A tryptophan, set in a short helix among acidic side chains, was the landmark of this site. It belonged to an OB-fold nucleic acid binding protein (tRNA/helicase-type) from Aminobacterium, and the binder facing it was an antibody Fv.

Here was the target: MIENTVKISGRLHFIEGVQEQISRMGKYVAFSVRQDTPWEDGSIRHDFLLMRAFDSDIKEWLRDKEEGTPVRIEGKIRSSAGSGEMYVQVEKIEKITIC

And here was the starting design: VH: EVQLQESGPSLVKPSQTLSLTCSVTGDSITSDRWSWIRKFPGNKLEYMGYISFDGDTDYHPSLKSRISITRDTSKNQHYLQLSSVTTEDTATYYCANGNGAYWGEGTLVTVSA VL: DIVLTQSPATLSVTPGDSVSLSCRASQSIQDALHWYQQKSHESPRLLIKYAKRLESGIPSRFSGSGSGTDFTLSINSVETEDFGMYFCQQGYQGLRTFGGGTKLEIK

The predicted pose of the binder on its target:
Amino acid sequence: MIENTVKISGRLHFIEGVQEQISRMGKYVAFSVRQDTPWEDGSIRHDFLLMRAFDSDIKEWLRDKEEGTPVRIEGKIRSSAGSGEMYVQVEKIEKITIC
Amino acid sequence: EVQLQESGPSLVKPSQTLSLTCSVTGDSITSDRWSWIRKFPGNKLEYMGYISFDGDTDYHPSLKSRISITRDTSKNQHYLQLSSVTTEDTATYYCANGNGAYWGEGTLVTVSA
Amino acid sequence: DIVLTQSPATLSVTPGDSVSLSCRASQSIQDALHWYQQKSHESPRLLIKYAKRLESGIPSRFSGSGSGTDFTLSINSVETEDFGMYFCQQGYQGLRTFGGGTKLEIK
């Protein structure tokens, strides 16, 4: 059994809105999840984790969500067939409250 | 324009396997997830399960032991198999895309001795 | 499992009346509640996605409201073509479930 599961939380960051893109594997919406991590010197590290949503329910869910919406995502790590760029294939997404 | 059509036998005997085909035109089945839903006599809908764009499946817990959803991407079809049927499996069976915008016409399957 | 309870089971109205149909979830589903109409001998027709988003081609007399556990489908001035079954469906995470339905019938 191959294990490939990620759980990620952060804030929605839209690259080019919720436009569908086409790949050989299917149609998807590309976006990212932004994570801000404070460093010891008071500066903030920003990570932008790449996401792809192929399921129509998830794409529909995203259409009216605002930039910065806090979310929790479950999915799998994948690589793009052409470039090898890594992304999370989103399987579950929900809005959360960040304390 | 996406269109879905169910096909298969309308009569199945108890203990046999119900087998249905959903034929999809107007889009590739690798572009979405695809669902099977059934409507019982009495107007109750049950979501049976789906097959994702990459072939992964998820099934209703009450059906897990006897349901299988598969696909053939070269024919742009996905399939429902439900084993060990009883008269309680008599229903109209529908296929639909993931967000529910497109449904097939439905096919009535009667399970009767 | 997330159980959706629709009420009333049957709603008898005269064309021109305005009506509200209720769907209650057994746990929070945020806004992941969808509404379907099914007329006799037809496939289900998606009306509203995500509680409030009216699907393309659906008349503006239909509207949805609610979030969390309590959701409402409203029909302003029912027309004769609106009679039939109405189902809610939750699509919160993976497992989908339907409500038991409300029959909208002519009085």

Every structure and binding effect was computed, and none was tested at the bench.

Binder residues carry HC or LC for the heavy or light chain, unprefixed residues are the target's, and numbering is sequential along each chain. Each mutant was made from the best design so far, the template. At the outset, the LC met the helix around Trp61, while the HC reached Lys27, Phe54 through Ser56, and the basic pair Lys76 and Arg78.

## Mutant 1

Per the model, HC Thr30 to Val with LC Tyr50 to Arg probably did not alter affinity. The arginine still lay against Trp61, but traded the tyrosine's hydrogen bonds to the helix backbone for a salt bridge with Asp64, close to the like-charged Lys65. The valine found no lasting partner, and HC Asp27 lost its bridge to Lys27. Gains and losses may have cancelled, and the template stayed.

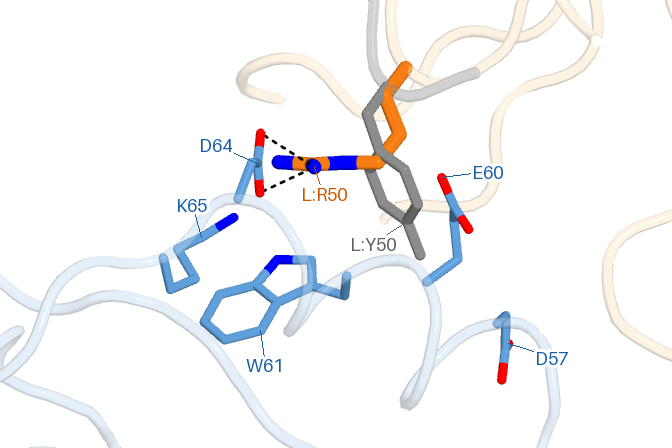
LC Tyr50 to Arg beside Trp61, Asp64 and Lys65, with the old side chain gray, the new one orange and target residues blue. Here and below, any dashes link polar atoms that lie close in one sampled model; the text counts only contacts that most of the models share.

## Mutant 2

For LC Asp31 to Trp, the predicted direction of binding was downward. The aspartate had paired with Lys65, despite sitting near Asp64. The mutant could not be placed reliably, so lost charge pairing and added bulk were only plausible causes.

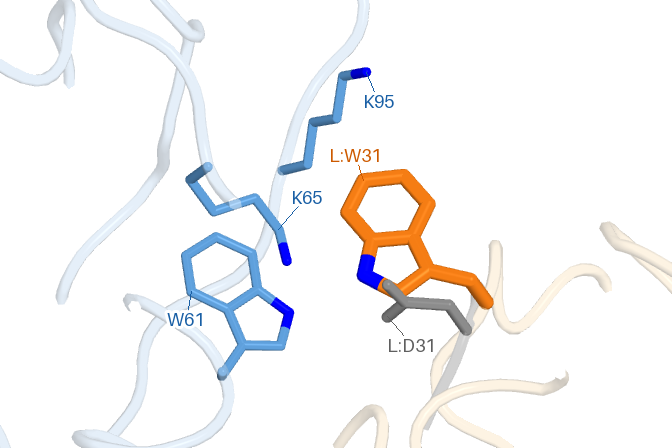
LC Asp31 to Trp near Trp61, Lys65 and Lys95.

## Mutant 3

Changing HC Ser31 to Asp and LC Gly94 to Leu was neutral for modelled binding. Where the serine had only grazed the target, the aspartate rested on Lys27 and hydrogen-bonded to its backbone, while the leucine hardly reached Glu91. HC Arg33 gained a salt bridge to Asp57, but HC Asp27 lost its own to Lys27, perhaps an even trade. Neither substitution was kept.

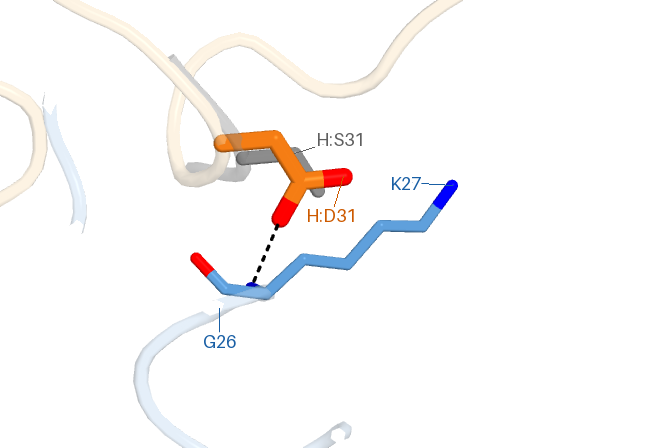
HC Ser31 to Asp beside Gly26 and Lys27.

## Mutant 4

The model said that HC Asp54 to Lys with LC Gln30 to Tyr weakened the interface. The aspartate had engaged Arg78 and Gln89, and the glutamine had bonded to the Lys95 backbone. No dependable pose emerged. A lysine facing Arg78 would be expected to repel it, though the tyrosine could have shared the blame.

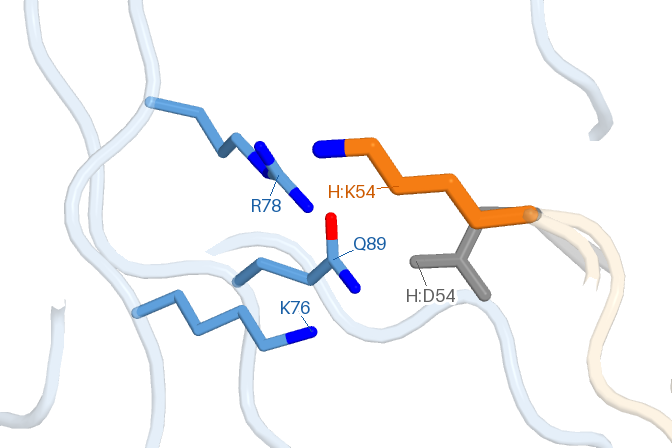
HC Asp54 to Lys, overlaid on the template's pose, near Lys76, Arg78 and Gln89.

## Mutant 5

The binder was next modified through HC Asp32 to Tyr and LC Tyr50 to Ser, and its predicted affinity fell. The aspartate had hydrogen-bonded to both the side chain and backbone of Ser56, and the original tyrosine had covered Glu60 and Trp61. Either grip may have suffered, but the new pose was too uncertain to tell.

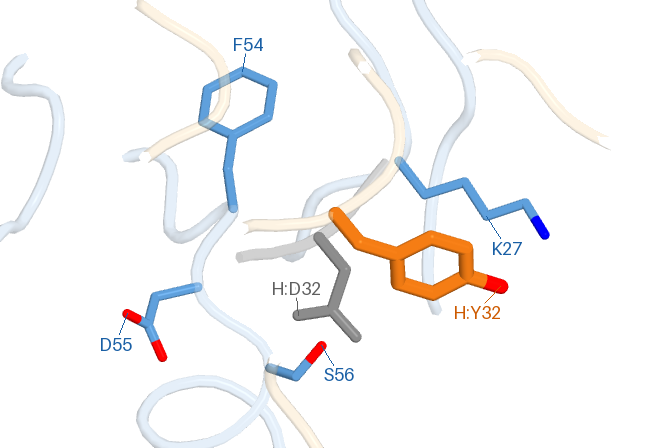
HC Asp32 to Tyr near Phe54, Asp55 and Ser56.

## Mutant 6

According to the model, HC Phe53 to His probably boosted affinity. Histidine preserved the ring's packing against Phe54 and Gln89 and added a hydrogen bond to Gln89, which a phenyl ring cannot offer. HC Ser31 also gained a bond to the Lys27 backbone. A polar ring seemed to suit this partly aromatic, partly polar patch, and the mutant became the template.

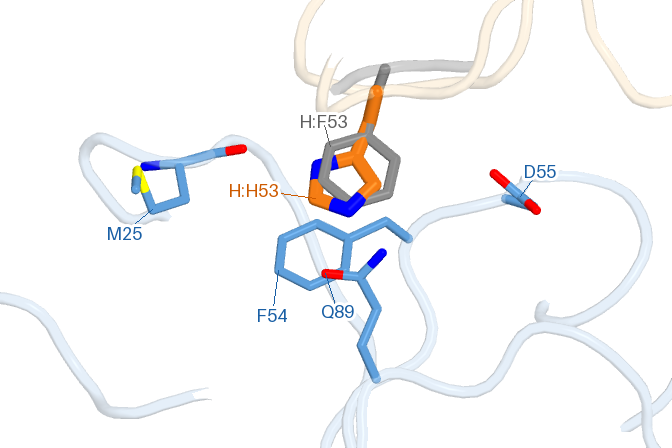
HC Phe53 to His beside Phe54 and Gln89.

## Mutant 7

With HC Arg33 to Tyr, computed binding went sharply downward. The arginine had formed salt bridges with Asp55 and Asp57, and a neutral ring could not replace them. That loss was a likely cause in this template, although the mutant gave no trustworthy structure to check.

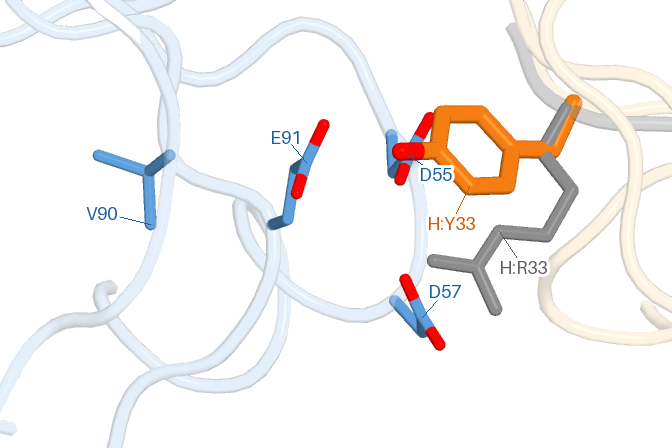
HC Arg33 to Tyr, overlaid on the template's pose, near Asp55, Asp57 and Glu91.

## Mutant 8

The combination of LC Tyr50 to Asp, LC Tyr92 to Phe and LC Leu95 to Ile hurt predicted binding. The short aspartate merely brushed Trp61, giving up the tyrosine's packing and its bond to the Asp57 backbone. The phenylalanine stayed against Glu94 without a hydrogen bond, and LC position 95 made no stable contact either way. Thinner coverage of the helix may have been the cost.

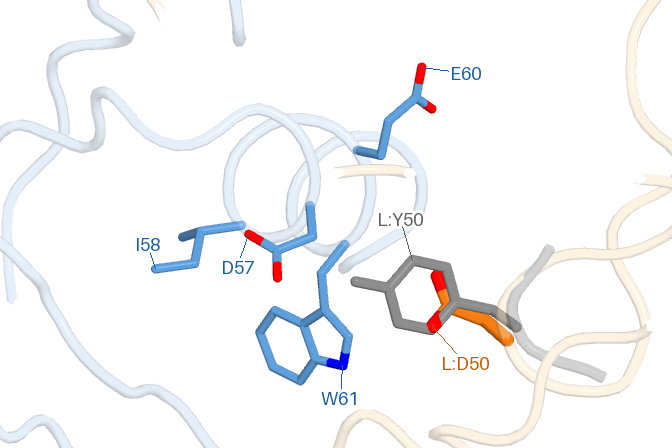
LC Tyr50 to Asp near Asp57, Glu60 and Trp61.

## Mutant 9

In the model, HC Ser31 to Asp, LC Ala32 to Met and LC Gly94 to Gln together strengthened the interface. The methionine reached Trp61 and Glu94, which alanine had not, the glutamine settled against Glu91, and LC Tyr92 gained contact with Lys92. The aspartate simply repeated the serine's contacts with Lys27. Longer LC side chains seemed to be filling unused space, and all three substitutions entered the template.

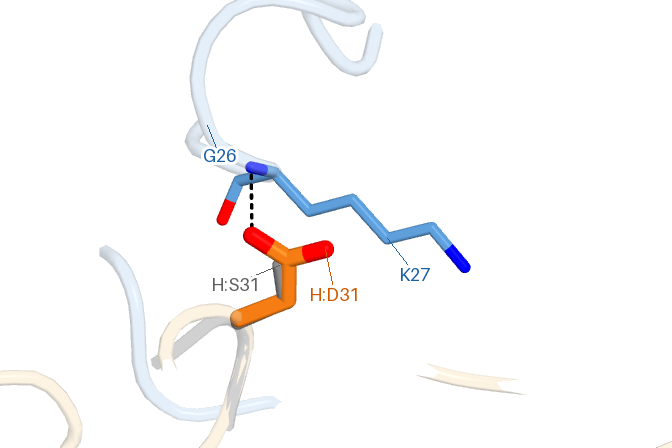
HC Ser31 to Asp with Gly26 and Lys27.

## Mutant 10

Here the binder received HC Asp31 to Ser, LC Tyr92 to Phe and LC Gln94 to Tyr, and its computed affinity dropped. Glu94 lost hydrogen bonds from both LC position 92 and LC Gln30. Yet the serine still held Lys27, the new tyrosine lay against Asp55 and Glu91, and polar contacts formed elsewhere, so the contacts did not clearly explain the decline.

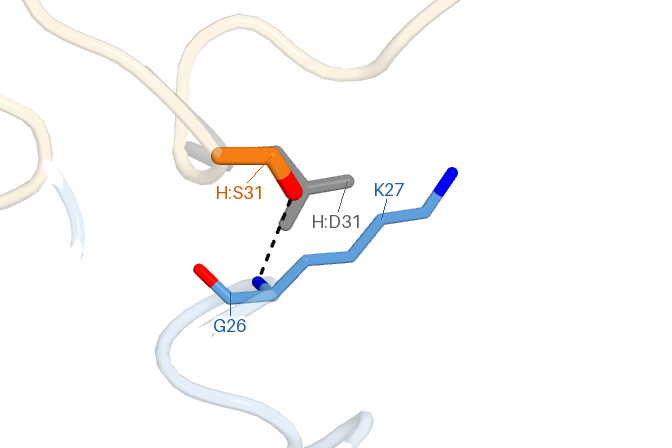
HC Asp31 to Ser beside Gly26 and Lys27.

## Mutant 11

By the model's estimate, HC Arg33 to Tyr with LC Tyr50 to Asp probably raised affinity. In place of a salt bridge to Asp55, HC Tyr33 lay across Phe54, Asp55 and Glu91 and hydrogen-bonded to Gln89 and Glu91. LC Asp50 largely let go of the helix, while LC Lys49 paired with Asp57 and HC Asn99 bonded to Glu60.

Both substitutions had appeared in losing mutants. Perhaps shrinking one side chain let the other settle, or the template's newer residues changed the fit. The pair was carried forward.

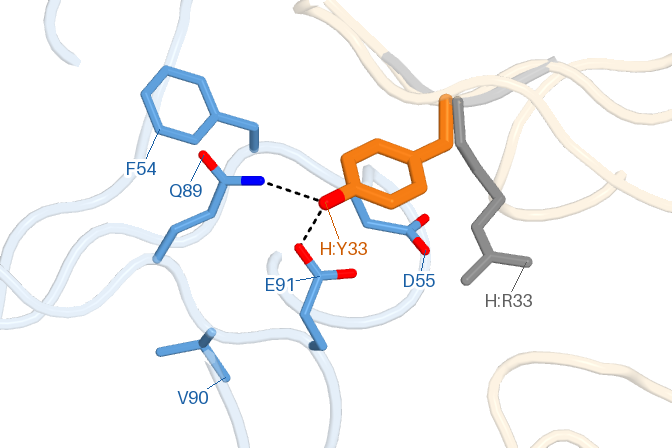
HC Arg33 to Tyr among Phe54, Asp55, Gln89 and Glu91.

## Mutant 12

For HC Asp32 to Leu, LC Gln30 to Lys and LC Met32 to Ile, the predicted direction was steeply downward. The old residues had held Ser56, Glu94, Lys95 and Trp61, and no reliable pose showed what survived. Leucine's side chain cannot hydrogen-bond to Ser56, and isoleucine lacks methionine's reach, but no single cause could be isolated.

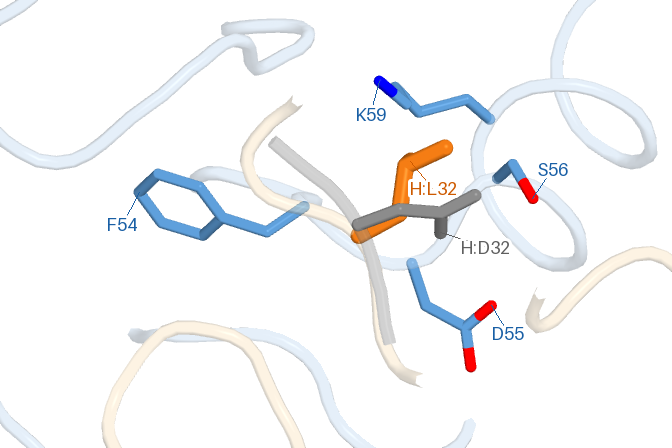
HC Asp32 to Leu, overlaid on the template's pose, near Asp55, Ser56 and Lys59.

## Mutant 13

Changing LC Glu55 to Asp and LC Tyr92 to Phe was neutral for predicted binding. The shorter acid still sat near the like-charged Glu60. The phenylalanine lost the hydrogen bond to Glu94 but stayed against it and Lys92, suggesting that the ring mattered more than its hydroxyl. The template was unchanged.

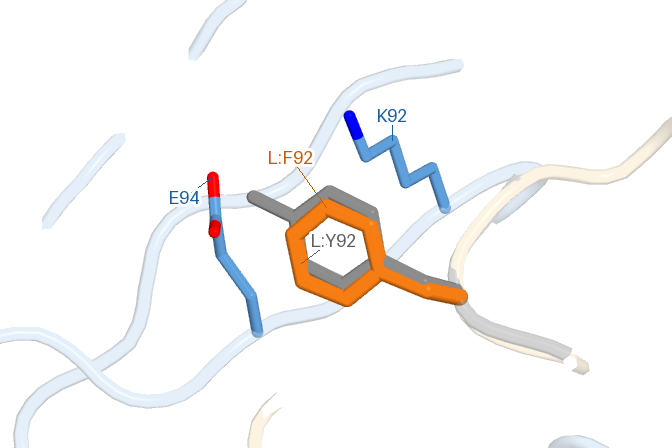
LC Tyr92 to Phe beside Lys92 and Glu94.

## Mutant 14

The model said that HC Asp31 to Ser, on its own, left the interface about as strong as before. Serine kept touching Lys27 but gave up a backbone hydrogen bond and a salt bridge, which apparently contributed little. The template retained the aspartate.

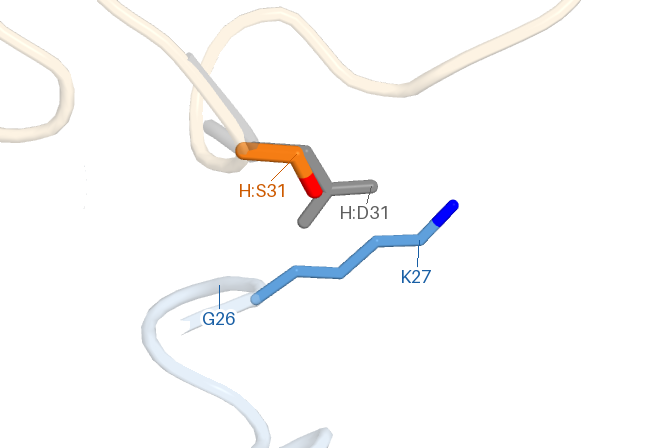
HC Asp31 to Ser with Gly26 and Lys27.

## Mutant 15

The binder was then altered through LC Leu54 to Arg and LC Gly91 to His, and its predicted affinity rose. The histidine pressed against Asp57, which glycine had scarcely reached, and LC His34 gained a hydrogen bond to the same residue. That may have outweighed HC Tyr33 losing Glu91 and HC Asn99 losing its bond to Glu60. LC Arg54, like the leucine, had no persistent contact, though an indirect effect remained possible. Both joined the template.

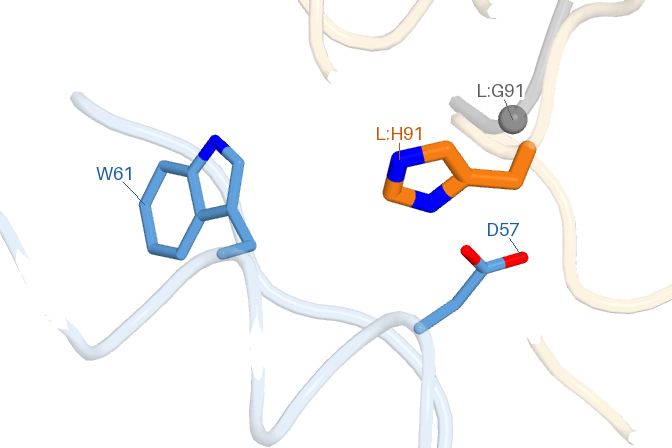
LC Gly91 to His near Asp57 and Trp61.

## Mutant 16

Per the model, HC Asp31 to Lys with HC Asp32 to Thr probably lowered affinity. The lysine touched Gly26 instead of Lys27, the threonine left Ser56, and the backbone of HC Asn99 lost its bond to Ser56 too. Since HC position 31 had tolerated serine, the loss of Ser56 looked the likelier cause, though a lysine near Lys27 might also have been repelled.

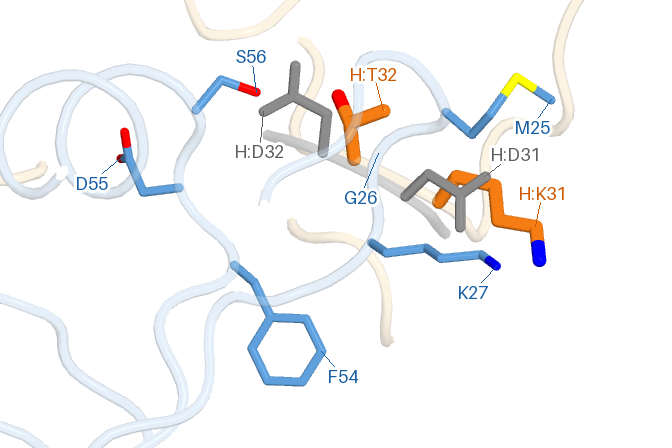
HC Asp31 to Lys and HC Asp32 to Thr near Gly26, Lys27 and Ser56.

## Mutant 17

With LC Asp50 to Asn and LC Tyr92 to Glu, modelled binding headed downward. The asparagine skimmed the helix just as the aspartate had. The glutamate gained a salt bridge to Lys92, but sacrificed the ring's packing and put a negative charge beside Glu94, apparently a poor exchange.

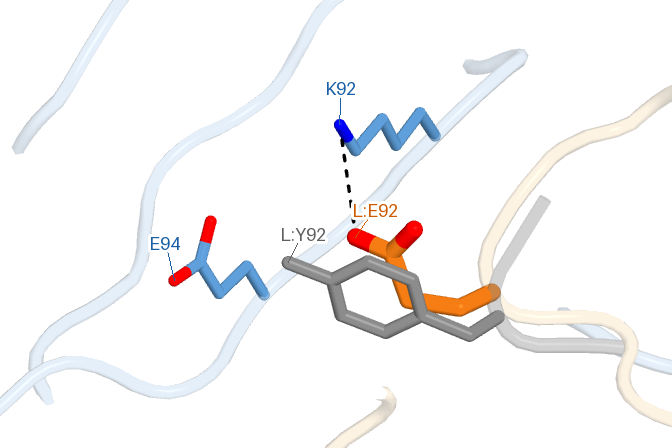
LC Tyr92 to Glu beside Lys92 and Glu94.

## Mutant 18

Changing HC Tyr33 to Asn and HC Asp54 to Asn hurt computed binding. HC Asn33 hydrogen-bonded to Asp55 but no longer covered Phe54. HC Asn54 could not sustain the salt bridge to Arg78, and HC Asp56 lost its bridge to Lys76. Lost aromatic packing and lost charge pairing may both have counted.

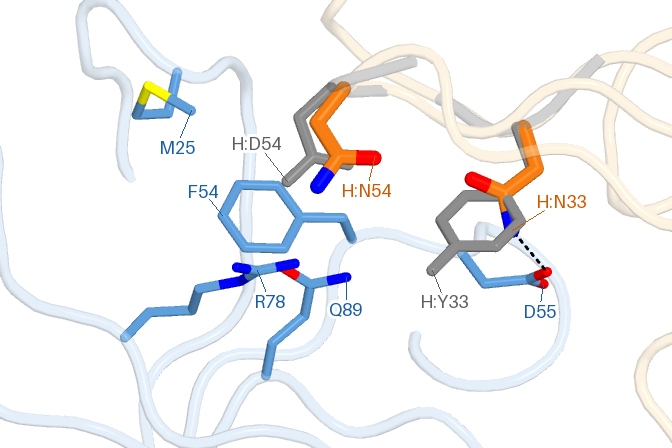
HC Tyr33 to Asn and HC Asp54 to Asn near Phe54, Asp55 and Arg78.

## What the target wanted

The best design was mutant 15, predicted to bind far better than the start, with a confidently modelled interface. It carried HC Asp31, HC Tyr33 and HC His53, along with LC Met32, LC Asp50, LC Arg54, LC His91 and LC Gln94.

Its sequence was: VH: EVQLQESGPSLVKPSQTLSLTCSVTGDSITDDYWSWIRKFPGNKLEYMGYISHDGDTDYHPSLKSRISITRDTSKNQHYLQLSSVTTEDTATYYCANGNGAYWGEGTLVTVSA VL: DIVLTQSPATLSVTPGDSVSLSCRASQSIQDMLHWYQQKSHESPRLLIKDAKRRESGIPSRFSGSGSGTDFTLSINSVETEDFGMYFCQQHYQQLRTFGGGTKLEIK

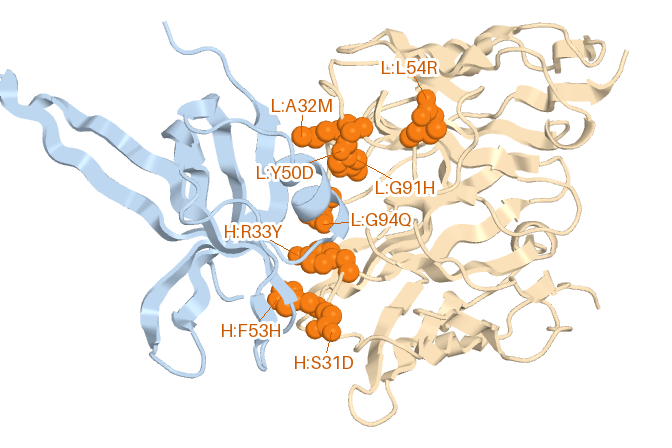
The final complex, with the target pale blue, the binder pale orange and side chains that differ from the start as orange spheres.

On the heavy chain, the predictions favored polar rings against Phe54. HC His53 was the only gain traced to a single substitution, while HC Tyr33 succeeded only in a later template and alongside LC Asp50. They also favored acids with definite partners: HC Asp32 bonding to Ser56, and HC Asp54 and HC Asp56 facing Arg78 and Lys76. HC position 31 accepted either serine or aspartate.

On the light chain, they favored side chains with enough reach, although these arrived in groups: LC Met32 on Trp61, LC Gln94 on Glu91, and LC His91 joining LC His34 and LC Arg96 around Asp57. LC Lys49 and LC Arg53 supplied positive charge for Glu60 and Asp64, and an aromatic ring at LC position 92 suited Lys92 and Glu94.

The predictions argued against tryptophan at LC position 31 and, from combined substitutions, against replacing HC Asp32 or HC Asp54 or putting an acid at LC position 92. They also warned against removing HC Arg33 unless other contacts could make up for its hold on Asp55 and Asp57.